Substitutions in a minibinder against a Bemisia tabaci protein

The target is the phosphatidylethanolamine-binding protein of Bemisia tabaci.

Target sequence: MKTNAMFFTTLPVIFLFLVYAKHKRRFFPTSGTKIKMYLCTRVPHYVFILNFGISLISAVTKEVKQQLTQHRILPDVIEVFPTSVIHVEYEQQALKIAELLKLDQVKTKPSVSWPAAPDALYTLIMTDADYPAPSAPNRTEFLHWMIINMEGSTLDVSNAETTVEYLAPLANSTPGCHRYVFTAYRQGSEEILDDFPLLDTRAVAKRANFSTIAFVEKHQLGYPVAVNFYKVDFNND

Starting binder sequence: MSDREMTEEDLEFVMTYEPEDPEDRKKILAEPQTPEQRIDMIKLAIMLAFETDDDETFSKAQRLILFLAFNLD

Co-folded model of the target and the binder:
């Protein structure tokens, strides 16, 4: 099971407490009785774990929200905060939100994960939010990657239905700092994009002027369930 | 700050609510919970994650914990 990048800095401690608690006597009944679970929150052992866990979770989510607003991922790419963070791993290195990466770190497609529902299907989208340039007055997105019908049980990018092949950040991008944003959406049913072309890495022009918000509205994908992003600085100033 | 008593309503919410369901999300946004109520629900969701051997229930608990935490403000 892959874990989220934000979870690696804080949530391994939470997962350790979860594992630790499973080695203790169960207070939750195995059948039929819900009332005893809330009483267990009063046991001194669990009070400590719960208070510590809440502090960690609150700090992690607060940091994520701050990065999304400070870098204007909300509202440029998403209209509401997600309910999770996408764990993105390039060449076995986990992405930290808002990290500045170099082109040689992002040449091949990454692996992704989040706490997905195993029986759900997801759409994953990756865009450059600074098309044509960070300084442009009417910025849109450049579509770098899109996967549909991604199974929540595996989140396997190698065997997924890829609508838009992964195209790495381009060496000839306009000067300045570009934001590369991953968004994930839970589908209501199997998605069929008969009005959207399959794009390989040679298809550059059709990737331009994309809008994640408009695409999501058109396909009724709702709010993002998970987000992450990194930056690449194209210093040609 | 006084101690809030957790209720059977809090537990029913934790056992039935799905953060990825748009209808469930609309319900919460229409009647926003106090930060104390959300904290109590997070505690119950963590307890659910501790006690379950079912992978689906564990994953649901994780989604609920994160959803509530993102909405503590």
């Amino acid at each position: 099971m892959k874990t989220n990048a934000m979870f690696f800095t804080t949530l391994p401690v939470i997962f350790l407490f979860l594992v630790y608690a499973k080695h203790k006597r169960r207070f939750f009944p195995t059948s039929g009785t819900k009332i005893k679970m809330y009483l267990c929150t009063r046991v001194p052992h669990y009070v400590f774990i719960l208070n510590f866990g809440i502090s960690l979770i609150s700090a992690v989510t607060k940091e994520v929200k701050q990065q999304l607003t400070q870098h204007r991922i909300l509202p440029d790419v998403i209209e509401v905060f997600p309910t999770s963070v996408i764990h993105v791993e390039y060449e076995q290195q986990a992405l930290k939100i808002a990290e500045l990466l170099k082109l040689d770190q992002v040449k091949t497609k990454p692996s992704v994960s989040w706490p997905a529902a195993p029986d759900a299907l997801y759409t994953l989208i990756m865009t450059d939010a600074d098309y044509p340039a960070p300084s442009a007055p009417n910025r849109t997105e450049f579509l770098h990657w899109m996967i549909i019908n991604m199974e929540g049980s595996t989140l396997d990018v190698s065997n997924a239905e890829t609508t838009v092949e992964y195209l790495a950040p381009l060496a000839n991008s306009t000067p300045g700092c570009h934001r590369y944003v991953f968004t994930a959406y839970r589908q209501g049913s199997e998605e069929i994009l008969d009005d959207f072309p399959l794009l390989d890495t040679r298809a550059v022009a059709k990737r331009a002027n994309f809008s994640t918000i408009a695409f999501v509205e058109k396909h009724q994908l709702g709010y993002p369930v998970a987000v992450n992003f990194y930056k690449v600085d194209f210093n040609n100033d | 700050m006084s101690d809030r008593e957790m209720t059977e309503e809090d537990l029913e919410f934790v056992m039935t609510y799905e953060p990825e369901d748009p209808e469930d999300r609309k319900k919460i946004l229409a009647e926003p919970q106090t930060p104390e109520q959300r904290i109590d629900m997070i505690k119950l969701a963590i307890m659910l994650a501790f006690e379950t051997d079912d992978d689906e229930t564990f994953s649901k608990a994780q989604r609920l914990i994160l959803f509530l935490a993102f909405n503590l403000d």

Every structure and binding outcome here is a computed prediction, with no measurement behind it.

With the starting binder as the template, the design to be modified and compared against, what do R63T and D73N do?

Prediction: They are expected to hurt badly. In the template, R63 on helix 4 lies against target P115 and A117 and hydrogen-bonds to the target's A116 backbone, while the terminal D73 forms a salt bridge with target K65. The variant cannot be placed reliably on the target. Threonine's shorter reach, asparagine's lack of charge, or both may be responsible. The template is unchanged.

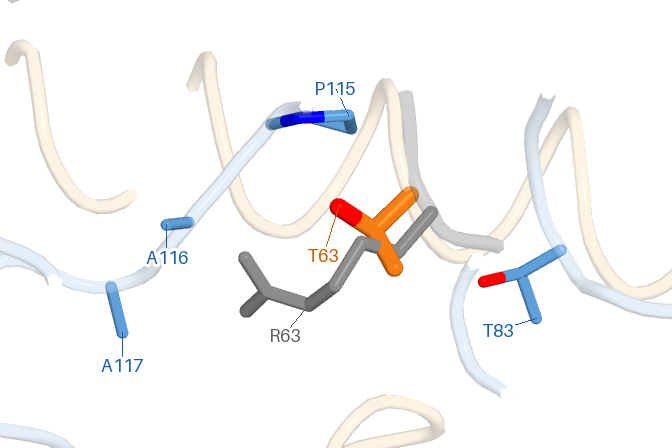
R63T is shown with target T83, P115, A116 and A117, with the old side chain gray, the new one orange and the target's residues blue. In every panel, a dashed line is a polar contact in that particular model; the description keeps to bonds found in a majority of the models.

How does a variant with E20N and A49L fare?

Prediction: The pair is predicted to diminish binding sharply, leaving no trustworthy model of the complex. Binder loop residue E20 hydrogen-bonds to target Y122, forms a salt bridge with target R186 and touches target V225, whereas A49 on helix 3 only grazes target L18 and K22. A neutral asparagine cannot keep that salt bridge, a plausible but unproven cause. Neither substitution is kept.

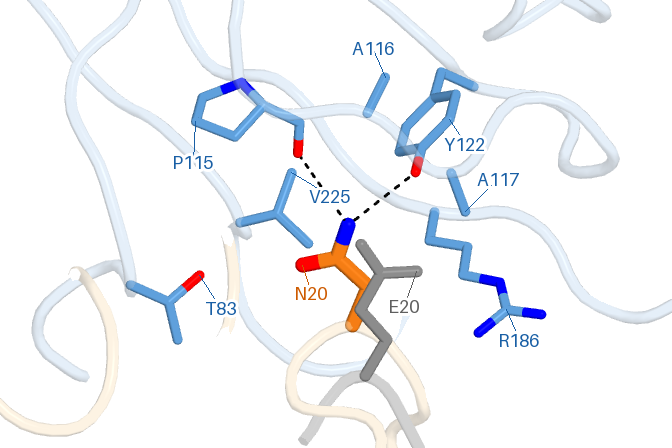
E20N is shown near target Y122, R186 and V225.

What follows from combining D21N, K43R, F50Y and E51P?

Prediction: This set is predicted to be very harmful. On binder helix 3, K43 contacts target L50 and I54, F50 nestles among target F17, L18, A21, Y46 and I49, and E51 meets target R26. Binder loop residue D21 just brushes target Y223. The variant has no dependable placement. Proline may disturb the helix, or tyrosine's hydroxyl may suit the nonpolar patch poorly. The template stays.

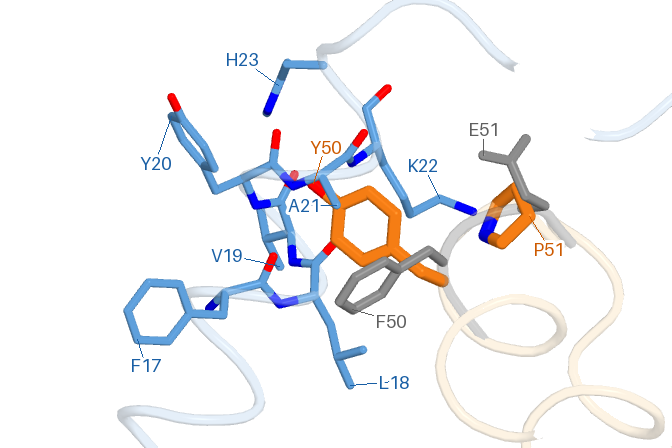
F50Y and E51P are overlaid on the template's pose near target F17, L18 and A21.

What does L66F do on helix 4?

Prediction: It is expected to help. The binder's leucine touches target F7 and S84, while the phenylalanine keeps S84 and trades F7 for target L11, I14 and P115. The larger ring probably fills this mostly nonpolar space better. Elsewhere, binder D55 gains a salt bridge with target K22. This variant becomes the template.

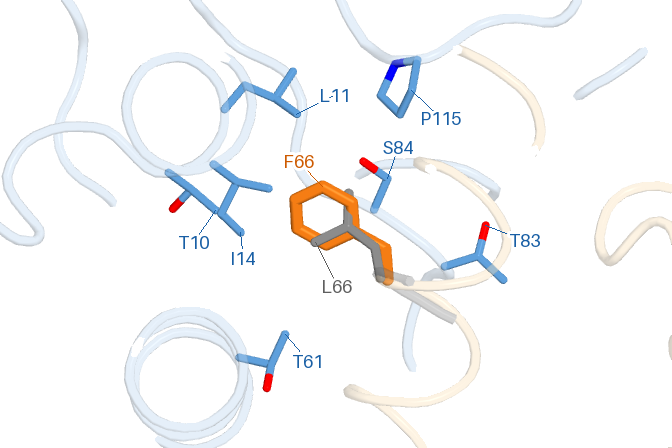
L66F is shown among target L11, I14, S84 and P115.

What is the effect of S59D with F70S?

Prediction: Together they are predicted to diminish binding greatly. On binder helix 4, S59 hydrogen-bonds to the backbone of target A116, and F70 rests against target T61, V64, K65 and the stretch from P82 to V85. Serine could hardly fill the ring's place, and aspartate may be a poor partner for that backbone, but the variant's position is too uncertain to tell. Both are dropped.

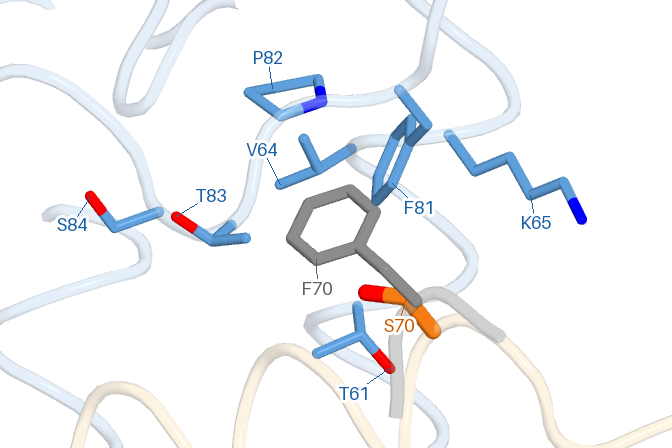
F70S is shown with target T61, V64, K65 and T83.

How do E18R and E51Y compare with the template?

Prediction: They are expected to hurt severely, and no reliable complex emerges. In this template, loop residue E18 only skims target R186, and E51 lightly touches target R25, F28, P29, T30 and Y46. Such faint contacts do not explain so large a loss, though arginine might repel target R186. The template is retained.

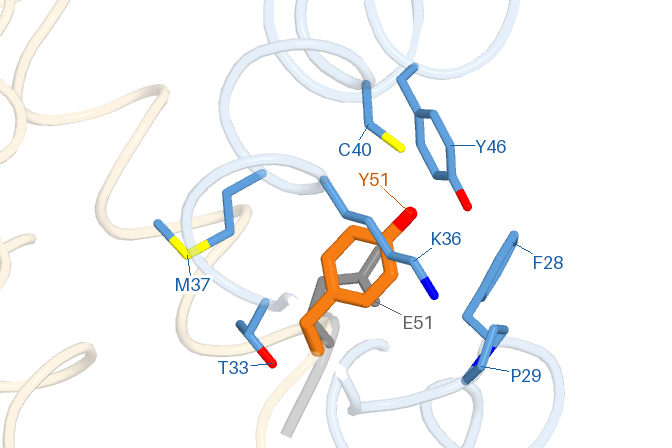
E51Y is shown near target F28, P29, M37 and Y46.

What happens with L48G and D53K?

Prediction: The variant is predicted to be harmful. Binder L48 on helix 3 leans on target M37, and loop residue D53 pairs with target R25, but neither replacement holds a steady contact. The binder shifts, separating its M6 from target Y38 and its F50 from target Y46. Removing a nonpolar side chain and reversing a complementary charge could each contribute. Neither is carried forward.

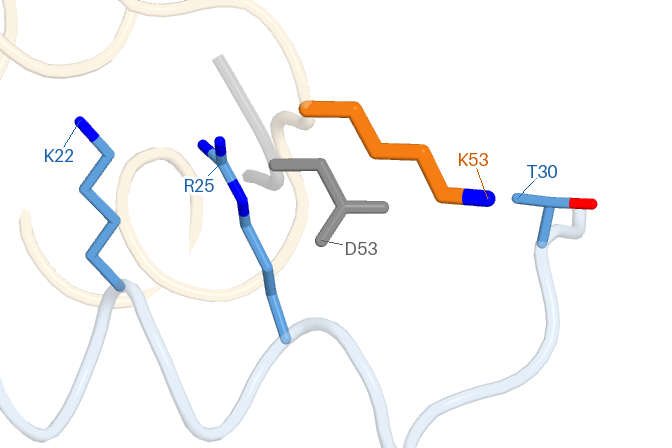
D53K is shown with target K22, R25 and T30.

What comes of making E56A and S59N on helix 4?

Prediction: These are predicted to boost binding. Binder A56 keeps the glutamate's contact with target P118 without putting a negative charge near target D119. Binder N59 preserves the hydrogen bond to the target's A116 backbone and adds contact with target P115. Less repulsion and fuller packing are both plausible reasons. Elsewhere, binder I39 and I46 gain contacts with target I54 and I57, respectively, although the salt bridge from binder D55 to target K22 is among the losses. Both substitutions enter the template.

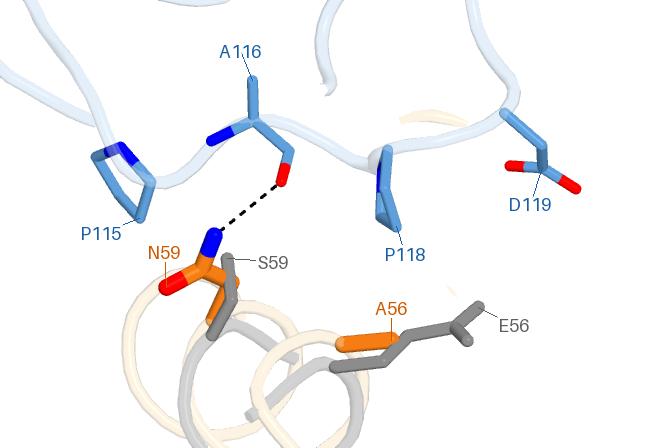
S59N and E56A are shown beside target P115, A116, P118 and D119.

What if the template receives D21L and A49L?

Prediction: The combination is predicted to be strongly harmful, and its bound arrangement is uncertain. Binder D21 has no lasting contact with the target, and binder A49 scarcely reaches target L18 and K22. Both leucines add nonpolar bulk, but the contacts offer no clear explanation. The template stands.

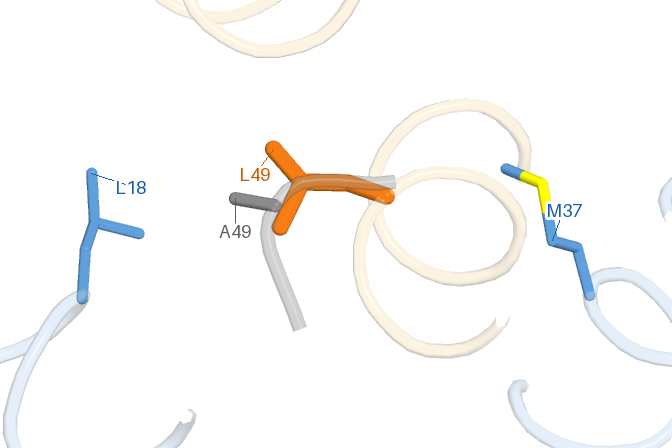
A49L is overlaid on the template's pose beside target L18 and M37.

How does the binder respond to E51N and F58Y?

Prediction: They are expected to hurt a great deal. Binder E51 has a backbone hydrogen bond with target R25, which fades to a glancing contact with asparagine. On helix 4, F58 touches target F15 and L18, whereas tyrosine keeps only L18. Binder I39 and I65 also lose their contacts with target I54 and L18, respectively. Poorer nonpolar packing may account for part of the loss. The variant is set aside.

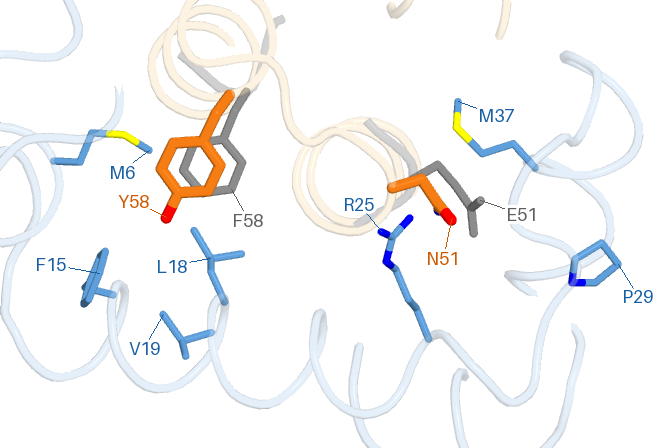
E51N and F58Y are shown with target F15, L18 and R25.

What difference do E18D and R25Y make?

Prediction: They are predicted to be harmless, with no clear benefit. Binder residue 18 stays acidic and at the fringe of target R186, and the tyrosine on helix 2 lies against target Y223 as the arginine does. Binder L48 regains target M37, while binder I39 and R63 lose target I54 and A117, respectively. Both replacements seem to do much the same job as the originals. The template remains as it is.

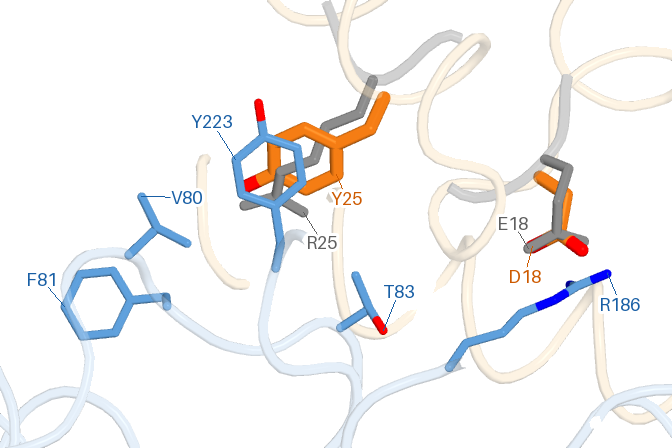
R25Y and E18D are shown near target T83, R186 and Y223.

What results from E18D, N59D, Q62K and D73Q together?

Prediction: The four are predicted to diminish binding steeply, with no credible placement on the target. In the template, N59 hydrogen-bonds to the target's A116 backbone and Q62, also on helix 4, touches target L18 and P115. Binder E18 and D73 make little or no contact. Aspartate lacks asparagine's hydrogen-bond donor, and lysine brings a charge to nonpolar neighbors, so either could be at fault. None is adopted.

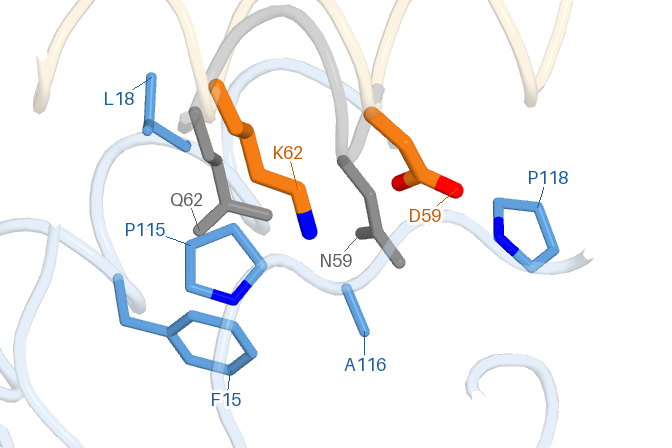
Q62K and N59D are shown with target L18, P115 and A116.

How does a variant carrying R25F and F58R perform?

Prediction: It is expected to hurt binding. Binder F25 keeps the contact with target Y223 and adds target T83, but R58 gives up the ring's contacts with target F15 and L18. Binder I39, I46 and F50 also lose some packing, despite gains that include a salt bridge from binder E18 to target R186. Losing the ring at position 58 seems the likelier cause, though it is not tested alone. Both are discarded.

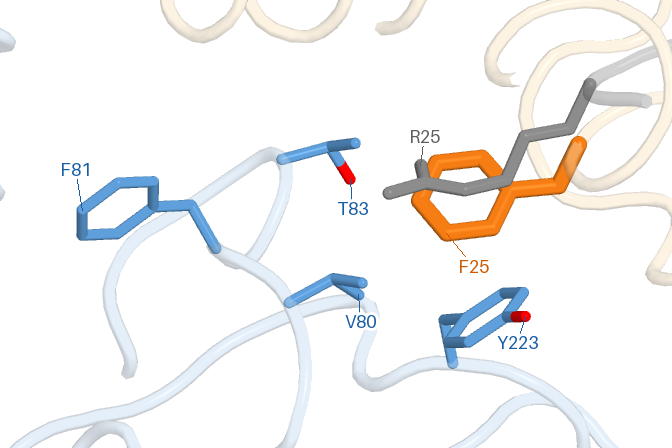
R25F is shown beside target V80, F81, T83 and Y223.

What does E20D do on its own?

Prediction: It is predicted to be harmful. Binder E20 reaches target Y122 for a hydrogen bond and target R186 for a salt bridge. Aspartate, one methylene shorter, loses both, still touching target V225 and hydrogen-bonding to target T83 instead. Since the charge is the same, the site appears to need glutamate's length. The template keeps E20.

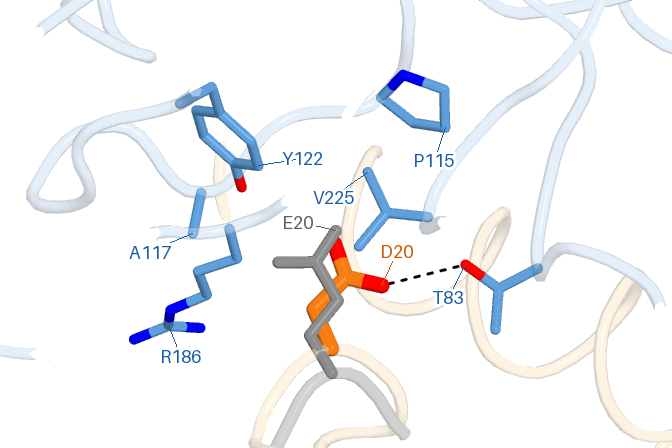
E20D is shown with target T83, Y122, R186 and V225.

What is the outcome of M6L, E20R, E51M and F58W?

Prediction: This variant is predicted to be highly harmful to binding, and its complex cannot be modelled with confidence. In the template, loop residue M6 contacts target Y38 and T41, E20 pairs with target R186, E51 has a backbone hydrogen bond with target R25, and F58 meets target F15 and L18. Placing arginine opposite target R186 is an obvious suspect, but the other substitutions could share the blame. The template is unchanged.

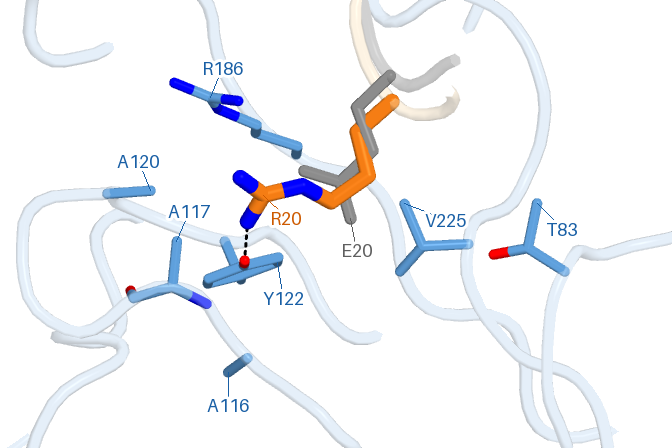
E20R is shown near target Y122, R186 and V225.

Where do L11F, E18D, A49L and Q62A lead?

Prediction: They are predicted to be helpful. The binder shifts, and position 11 on helix 1 exchanges target K34 and M37 for I35, K36 and L39. Binder L49 settles against target L18 and A21, where alanine makes only faint contact nearby. Binder A62 retains the glutamine's contacts with target L18 and P115, and D18, like the glutamate, only skims target R186. A salt bridge forms between binder E8 and target K36 as one between binder E12 and target K34 disappears.

The new nonpolar fit may underlie the gain, but no single substitution can be credited. A49L also appears in two very harmful variants, so its effect may depend on the surrounding sequence. All four join the template.

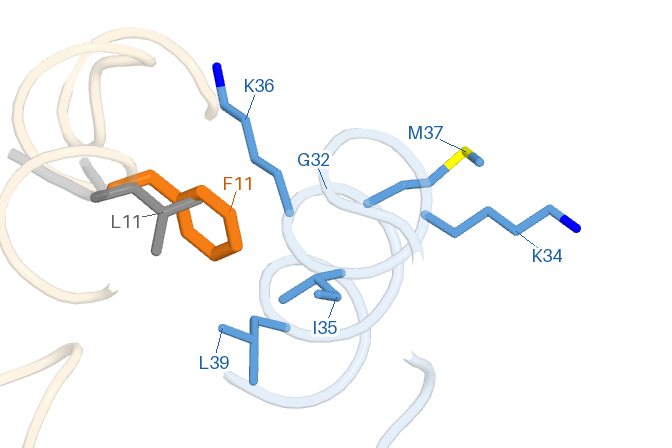
L11F is shown with target K34, I35, K36, M37 and L39.

What do the loop substitutions D21L and P32L bring?

Prediction: They are expected to help. Binder L21 rests against target R186, perhaps along the nonpolar part of its side chain, where aspartate has no stable contact. Binder position 32 has no steady target partner either way. Binder I46 gains target I57 and binder F66 gains target L18, while binder L49 loses its packing with target L18 and A21. D21L and A49L, very harmful as a pair in an earlier template, now coexist, again suggesting that context matters. This variant becomes the template.

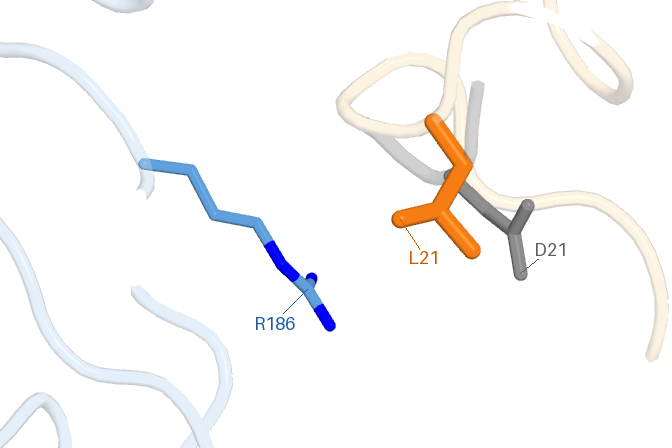
D21L is shown beside target R186.

How do E20R and E51S affect the design?

Prediction: They are predicted to diminish binding drastically, with no convincing bound arrangement. Binder E20 still engages target Y122 and R186 in the template, and E51 now contacts target L39 and hydrogen-bonds to target Y46. Arginine probably repels target R186, and serine may be too short to reach the partners of binder E51. Neither is kept.

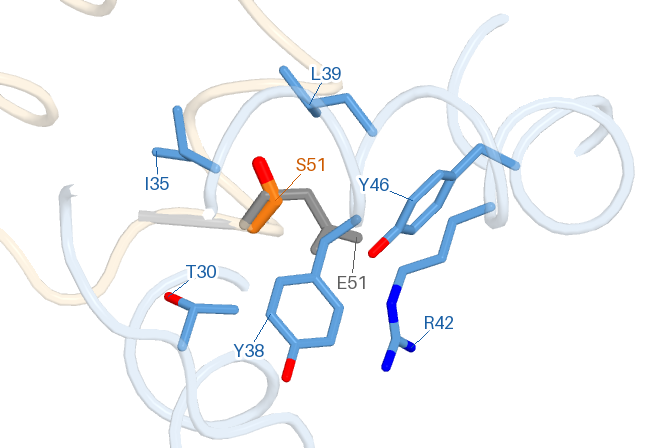
E51S is overlaid on the template's pose near target L39, R42 and Y46.

The best design overall carries L11F, E18D, D21L, P32L, A49L, E56A, S59N, Q62A and L66F. It is predicted to bind far better than the starting binder, and its interface is modelled with confidence.

Final binder sequence: MSDREMTEEDFEFVMTYDPELPEDRKKILAELQTPEQRIDMIKLAIMLLFETDDDATFNKAARLIFFLAFNLD

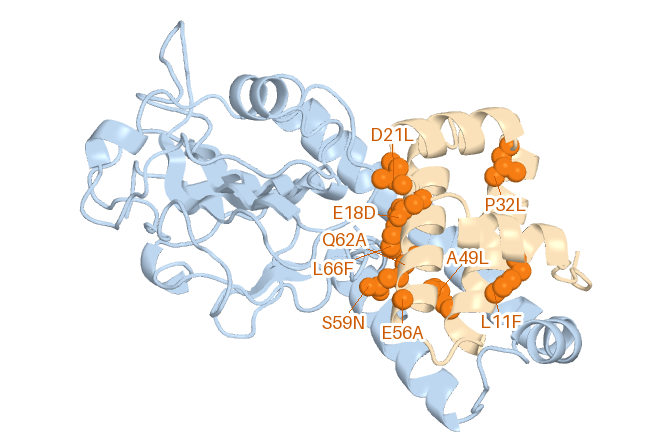
The whole final complex is shown with the target pale blue, the binder pale orange and the side chains that differ from the start as orange spheres.

The predictions favor a binder whose helices 3 and 4 present a broad nonpolar face. Binder I46 and M47 lie against target L50, binder F50 and F58 cover the target helix around A21, and binder F70 spans target T61 to K65 and P82 to V85. The clearest single preference is for phenylalanine over leucine at binder position 66, near target I14 and P115. Binder F11, L21, L49 and A62 belong to helpful combinations, but their individual worth is unresolved.

Among polar contacts, the predictions favor glutamate at binder position 20, long enough to reach target Y122 and R186. They also favor keeping hydrogen-bond donors such as binder N59 and R63 by the target's A116 backbone, with an uncharged A56 near target D119. They argue against shortening binder E20. On the weaker evidence of combined substitutions, they also discourage reversing its charge, putting aspartate at binder position 59, replacing binder E51 or F58, and stripping the large side chains from binder L48, R63 or F70.